User: What surface of Pseudoalteromonas beta-phosphoglucomutase does this 70-residue minibinder cover?

Target: MITTVLFDFDGTLVDSESLHFQCWNNILAPYGIAYDEVEFCQRYSGRPTLASAKEVVTQHNLAISAETLAQQKNDQFAKVAATSLPLLMPYALEILQHCREDGFKIGLVTGSTRDEVMPILHGYELAEYFACVVTKDDVSEPKPAPQPYLLGLSLLGANAQQSLAIEDTHTGSMSAKSAGLRVAVVPNTHTLTQDFSHADGRFANLADLYQQLLQIRK

Starting binder: EDFRELVRREFEAHRARAEREGKPSPRALYRAFFGLWARPGLTEEEREQIREVYREFLHEWLELYQRRRR

Predicted structure:
Amino acid sequence: MITTVLFDFDGTLVDSESLHFQCWNNILAPYGIAYDEVEFCQRYSGRPTLASAKEVVTQHNLAISAETLAQQKNDQFAKVAATSLPLLMPYALEILQHCREDGFKIGLVTGSTRDEVMPILHGYELAEYFACVVTKDDVSEPKPAPQPYLLGLSLLGANAQQSLAIEDTHTGSMSAKSAGLRVAVVPNTHTLTQDFSHADGRFANLADLYQQLLQIRK
Amino acid sequence: EDFRELVRREFEAHRARAEREGKPSPRALYRAFFGLWARPGLTEEEREQIREVYREFLHEWLELYQRRRR
Repeated sequence: MITTVLFDFDGTLVDSESLHFQCWNNILAPYGIAYDEVEFCQRYSGRPTLASAKEVVTQHNLAISAETLAQQKNDQFAKVAATSLPLLMPYALEILQHCREDGFKIGLVTGSTRDEVMPILHGYELAEYFACVVTKDDVSEPKPAPQPYLLGLSLLGANAQQSLAIEDTHTGSMSAKSAGLRVAVVPNTHTLTQDFSHADGRFANLADLYQQLLQIRK
Repeated sequence: EDFRELVRREFEAHRARAEREGKPSPRALYRAFFGLWARPGLTEEEREQIREVYREFLHEWLELYQRRRR
């Protein structure tokens, strides 16, 4: 019987890749460069900023160093993160509301820092749903190590065998699996091809996942 | 493009209602998005167009809201 749900954040509840994409296009606009989002994410998503900057400088024969471009991107992201919100993933608000209404304990376990996460939770008024928020700052070993999910279980006083993790990546779902949770994955356009053979379920969207969660509980 | 313009009109109407009520709200904008996005029979391309328009409106709304709060 599942009584506890631990949510991943990036790529699961929010589309954080869109903020990275916006930051890149903003700093590249003075050079006459504008990427399509799909093209950009296919080439650069998940890559270190400096590595992406090296390719952009080379591809477009830019007169600035990759290190300078990478710093400009990091500075732009810091500004945007302070004043902007990523899009919520479809059904993200609804699954949190339904879990609360149905009496689940709810936690957040993210690979992002507290400074990155809390403004987003505040902007969408989502903090009230989470009995705990585990961030990168709270652990010495990030995902895929089990420590983030073990800390989430501890803070909730929850049993791993009665807890479900909801993730979008191999890295995050392995973290939860290694901590002994049941794992459901909802891949997105950037993670569809990853290996999820270890997961207890794979779903096209959060709504379908929630319907299955209700069946497991009953 | 007719579909994208239909979507823009829906978001403009939502914005106009929010302005009459005195509160822009990221949650309210999300609800307009999800109400459109979740309709049965949409193609993947149509859903992506809804997300693109939602992104444009969220960005513009937050910029205007933040300017008024300075």

Advisor: Its second and third helices cover a largely hydrophobic target loop, Ser84 to Tyr91, and the start of the following helix, also reaching the target's Asp15, Tyr124 and Glu125. All structures and binding effects here are computed, not measured.

User: Does changing the binder by F34M+R51I+Y54I weaken or strengthen its grip?

Advisor: It greatly weakens the predicted grip. Originally, Phe34 rests against the target's Pro90, Tyr91 and Glu94, Arg51 pairs with target Asp15, and Tyr54 touches target Leu87. The mutant has no reliable placement, and no single change can be blamed.

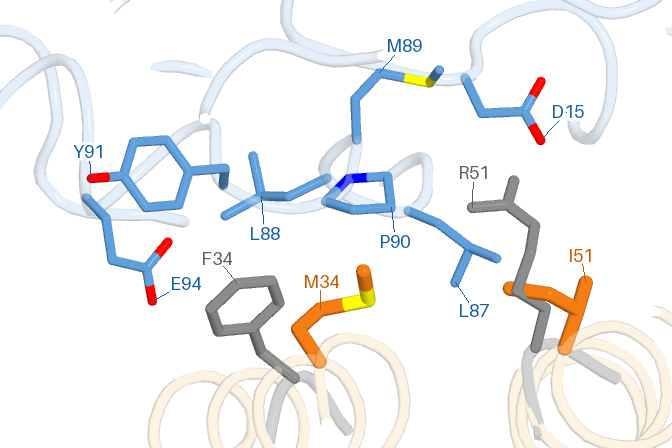
R51I and F34M overlaid on the earlier pose near target Asp15 and Pro90, with old side chains gray, new ones orange and target residues blue. Here and below, any dashes link polar atoms that lie close in one sampled model; a bond that most other predictions lack is treated as absent in the text.

User: If the running best acquires R51F, which way does binding move?

Advisor: Probably nowhere; the prediction stays flat. Phe51 trades the salt bridge for packing against the target's Asp15, Leu87 and Pro90, perhaps an even exchange. The starting design stays.

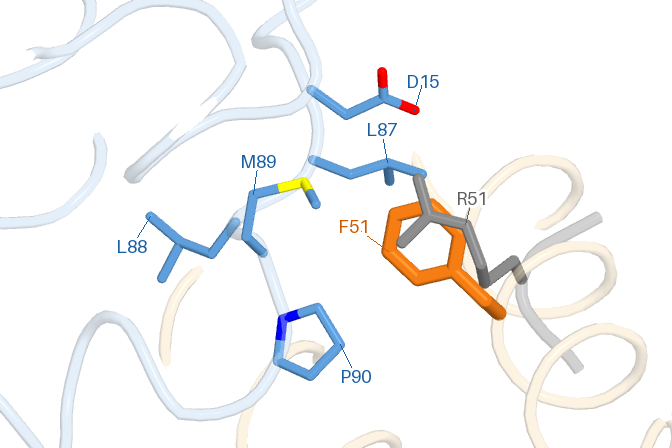
R51F beside target Asp15, Leu87 and Pro90.

User: Does Y30F+F33M+H59F outperform the running best?

Advisor: No, it is predicted to fall far short. Phe30 lacks the hydroxyl of Tyr30, which hydrogen-bonds to the target's Glu94 and Tyr91 backbone. Phe33 normally touches target Pro90, while His59 has no steady partner. The mutant's placement is uncertain, leaving the cause open.

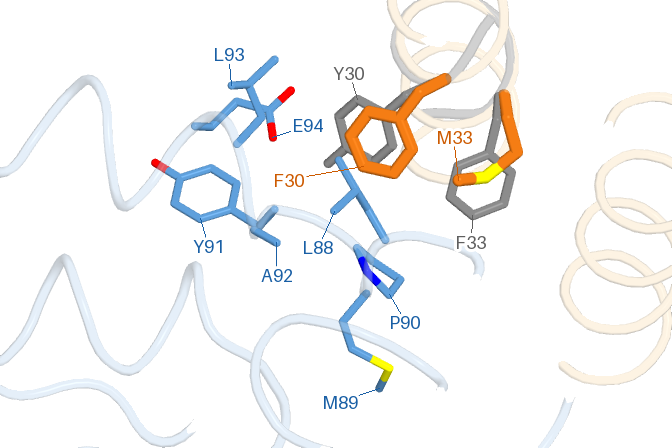
Y30F and F33M overlaid on the earlier pose near target Pro90 and Glu94.

User: Quick question: does Y30I+Y54M improve binding?

Advisor: No, predicted binding is much worse. Both tyrosines lie along the target loop, and without them no dependable pose emerges. Losing either ring could be responsible.

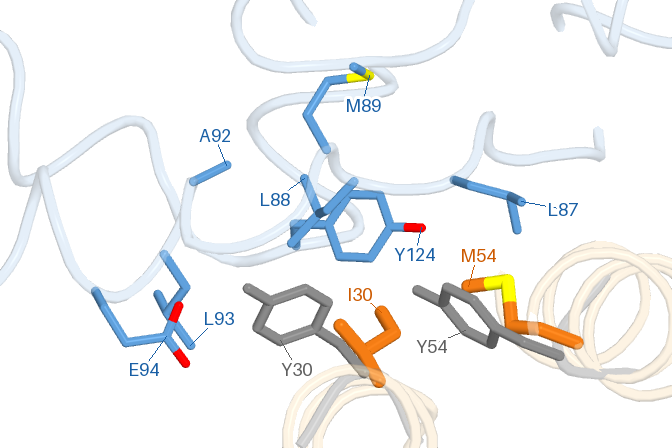
Y30I and Y54M overlaid on the earlier pose near target Leu87 and Leu88.

User: Is L58N an upgrade?

Advisor: Yes, a predicted upgrade, and the new running best. Leu58 simply leans on target Leu85; Asn58 hydrogen-bonds to that residue's backbone and touches target Leu87. Binder Tyr54 also gains a bond to target Leu88's backbone. An amide plausibly fits because even hydrophobic loops expose polar backbone groups.

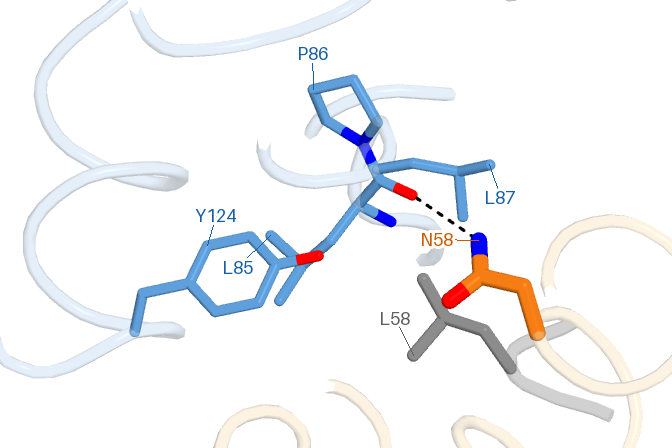
L58N beside target Leu85 and Leu87.

User: Does Y54L weaken or strengthen the grip?

Advisor: It sharply weakens the modelled grip. Leucine cannot form tyrosine's hydrogen bond to target Leu88, but with no trustworthy pose, that explanation is tentative.

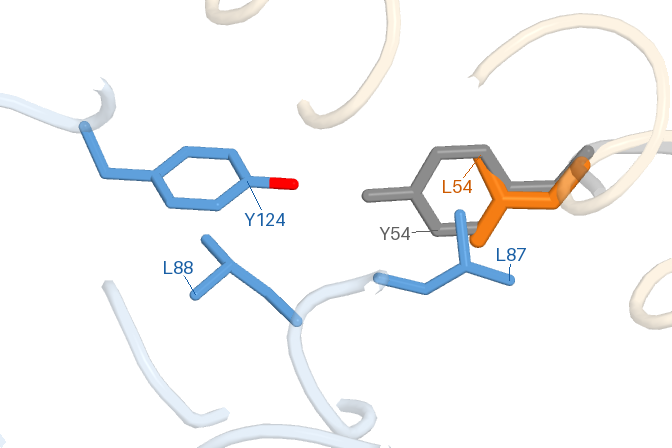
Y54L overlaid on the earlier pose near target Leu87 and Leu88.

User: Suppose the running best gains L62M. Where does binding go?

Advisor: Upward, by prediction, so Met62 is kept alongside Asn58. Both old and new side chains touch the target's Ser84 and Leu85, so the contacts don't explain the gain. Flexible methionine may fit more comfortably.

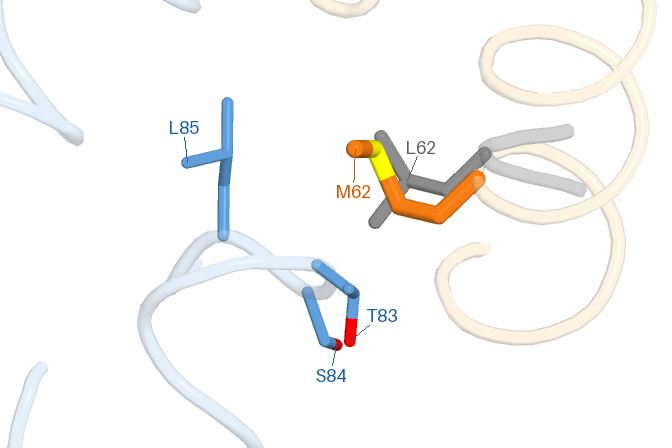
L62M beside target Ser84 and Leu85.

User: Is it correct that Y30H+F34Q outperforms the running best?

Advisor: No, it is predicted to underperform badly. His30 keeps the hydrogen bond to target Glu94 but loses the one to target Tyr91's backbone. Gln34 bonds to that backbone instead, while leaving target Pro90. Binder Tyr54 loses its backbone bond too. Reduced hydrophobic cover may contribute.

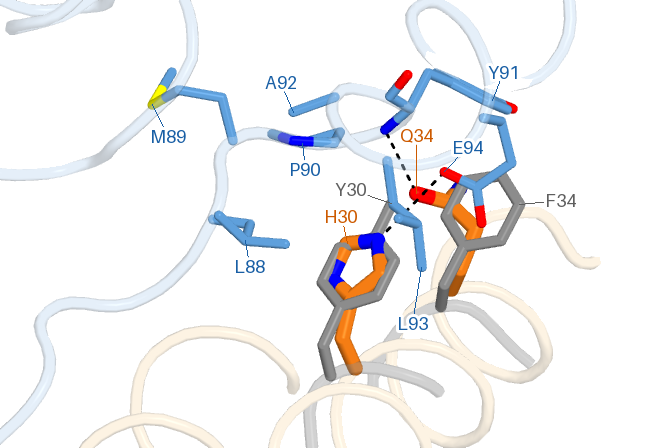
Y30H and F34Q beside target Pro90, Tyr91 and Glu94.

User: Does Y30H+R31V+F33V make it bind better?

Advisor: No, computed binding is far worse. Besides replacing Tyr30, this mutant removes Phe33's ring from target Pro90 and shortens Arg31, which only grazes the target's Leu93 and Gln97. No convincing complex forms, and the effects cannot be separated.

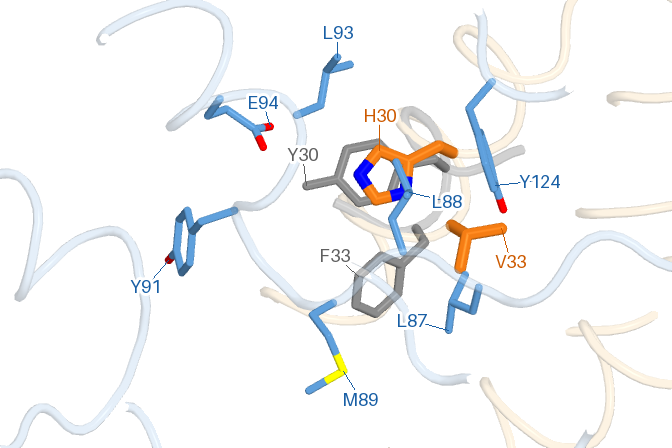
Y30H and F33V near target Leu88, Tyr91 and Glu94.

User: Is Y30H+W37Y an upgrade?

Advisor: No, a large predicted downgrade. Two rings shrink: Tyr30 against the target's Leu88, Leu93 and Glu94, and Trp37 against its Pro90. Where their replacements sit is unresolved.

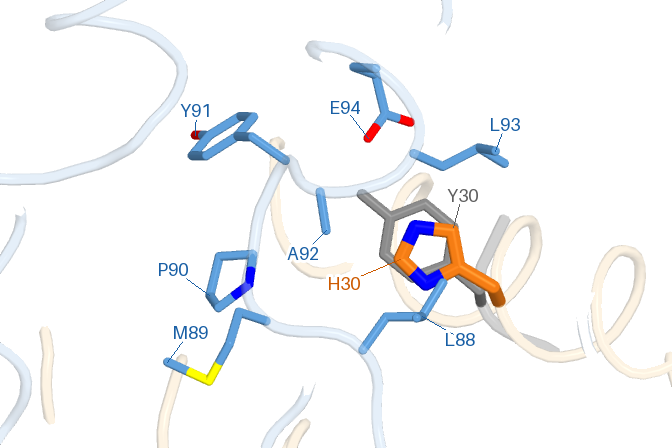
Y30H near target Leu88, Leu93 and Glu94.

User: Does R55N loosen or tighten the grip?

Advisor: It is expected to loosen it. In the running best, Arg55 forms salt bridges with the target's Asp15 and Glu37 and hydrogen-bonds to its Ser18. Asn55 retains only the contact with target Leu87, probably lacking the reach and charge for that acidic patch.

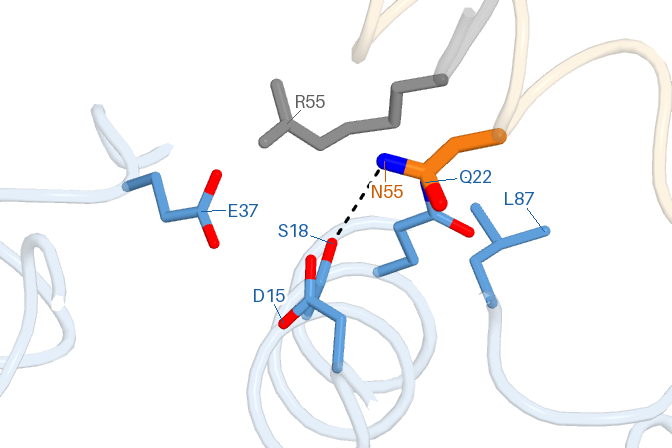
R55N near target Asp15, Ser18 and Glu37.

User: With Y54I, which direction does binding move?

Advisor: Downward, the prediction says. Ile54 still touches target Leu87 but loses the bond to target Leu88, and binder Arg27 stops packing against target Tyr124. Either loss might matter.

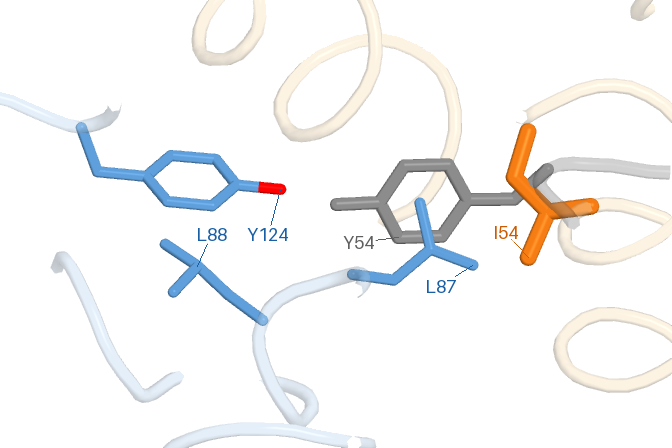
Y54I near target Leu87, Leu88 and Tyr124.

User: Does W37Y+Y65R outperform the running best?

Advisor: No, its computed binding is far poorer. Tyr37 still meets target Pro90, Arg65 gives up a faint contact with target Gly123, and binder Tyr54 loses its backbone bond. These modest differences don't readily explain so large a drop.

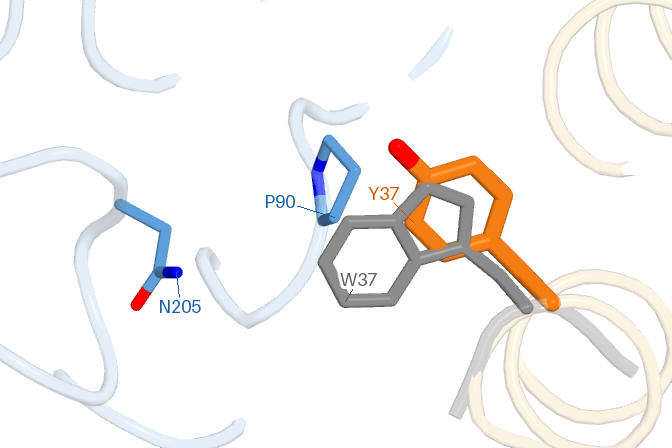
W37Y near target Pro90 and Asn205.

User: Does Y30F+R55K help binding?

Advisor: No, predicted binding falls steeply. Though conservative, these changes remove the hydroxyl facing target Glu94 and the guanidinium facing the acidic patch. Either could matter, but the mutant cannot be reliably positioned.

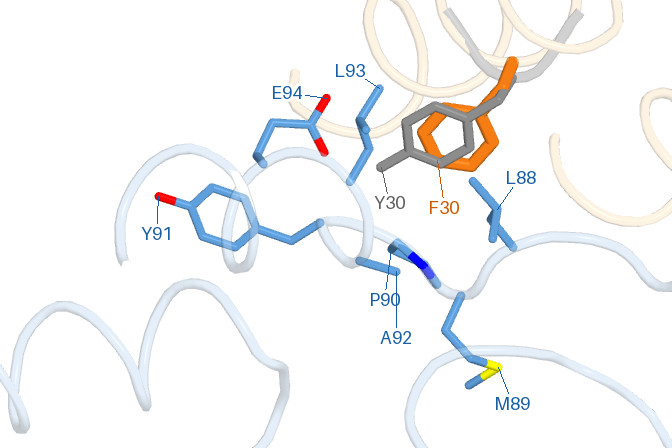
Y30F overlaid on the earlier pose near target Tyr91 and Glu94.

User: Is F34Q alone an upgrade?

Advisor: No, a modelled downgrade. Gln34 gains a hydrogen bond to target Tyr91's backbone but loses phenylalanine's contact with target Pro90, suggesting that nonpolar packing is worth more here.

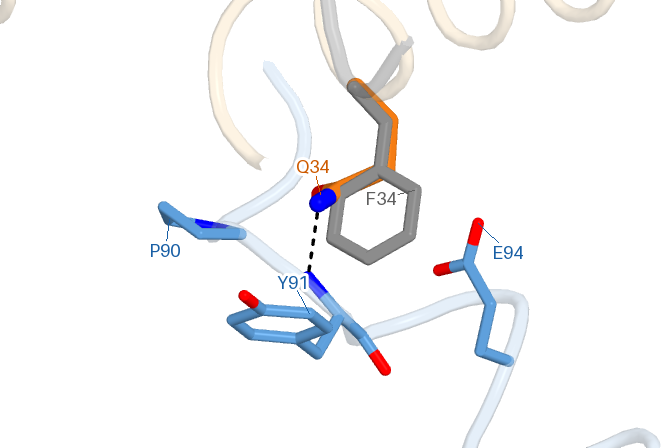
F34Q beside target Pro90, Tyr91 and Glu94.

User: Does E48R+Y54A weaken or strengthen the grip?

Advisor: It strengthens the predicted grip, and both changes carry forward. Position 48 has no steady target contact before or after. Ala54 loses the backbone bond and only brushes target Leu87, but binder Leu29 now reaches that leucine, and binder Arg51 meets target Met89. A small side chain may let its neighbors settle closer, or Arg48's charge may help at a distance; neither change is tested alone.

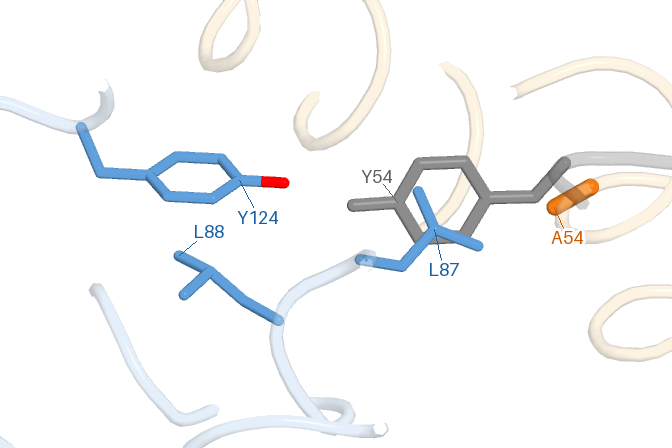
Y54A near target Leu87 and Leu88.

User: If the running best acquires Y30H+F34L+R51F, where does binding move?

Advisor: Upward, by prediction, and the changes are kept. His30 loses tyrosine's backbone bonds but still touches the target's Leu88 and Leu93 and bonds to its Glu94. Leu34, unlike glutamine, preserves contact with target Pro90. Phe51 gives up a salt bridge to lie against the target's Asp15, Leu87, Met89 and Pro90. Broader hydrophobic cover may explain the gain, though the credit belongs to the combination.

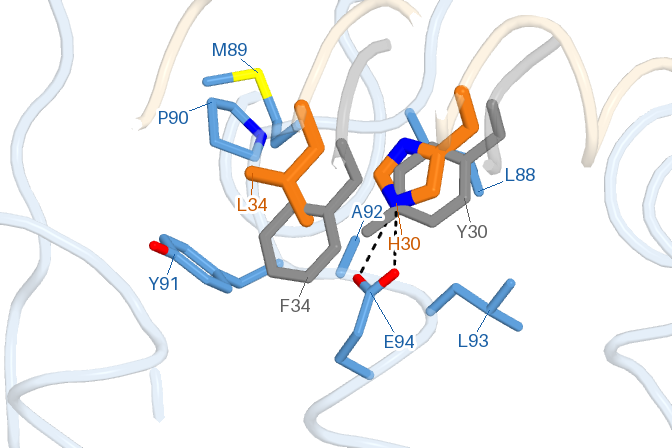
Y30H and F34L beside target Leu88, Pro90 and Glu94.

User: Which design comes out best overall?

Advisor: The one carrying Y30H+F34L+E48R+R51F+Y54A+L58N+L62M. Its interface is confidently modelled, and its predicted binding is far better than the start's.

Final binder: EDFRELVRREFEAHRARAEREGKPSPRALHRAFLGLWARPGLTEEERRQIFEVAREFNHEWMELYQRRRR

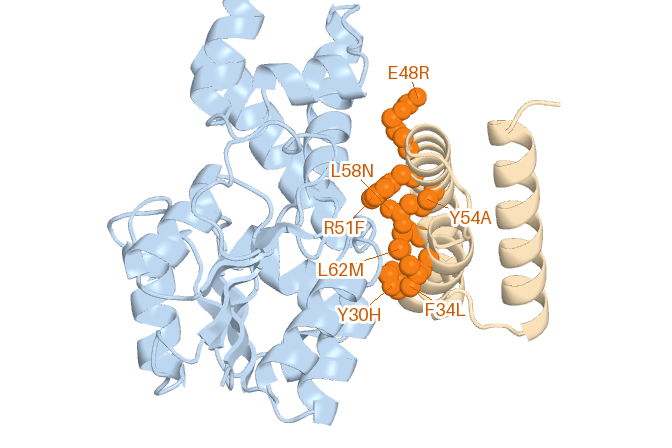
The final complex, with the target pale blue, the binder pale orange and changed side chains as orange spheres.

User: What does this target want from a binder?

Advisor: The predictions favor nonpolar cover along the target loop. Binder Phe33, Leu34, Trp37 and Phe51 surround target Pro90, binder Leu29 meets target Leu87, and binder Pro26 and Met62 cover target Leu85.

They also favor well-placed polar groups on the binder: Asn58 for target Leu85's backbone, a long, positive Arg55 for target Asp15, and a hydrogen-bonding ring at 30, tyrosine or histidine, for target Glu94.

They disfavor glutamine at 34, asparagine at 55, and leucine or isoleucine at 54, where tyrosine, or alanine together with Arg48, fares better. Context matters too: His30 appears in several poorly predicted mutants and in the best design, so avoid rejecting a change solely because a combination containing it fails.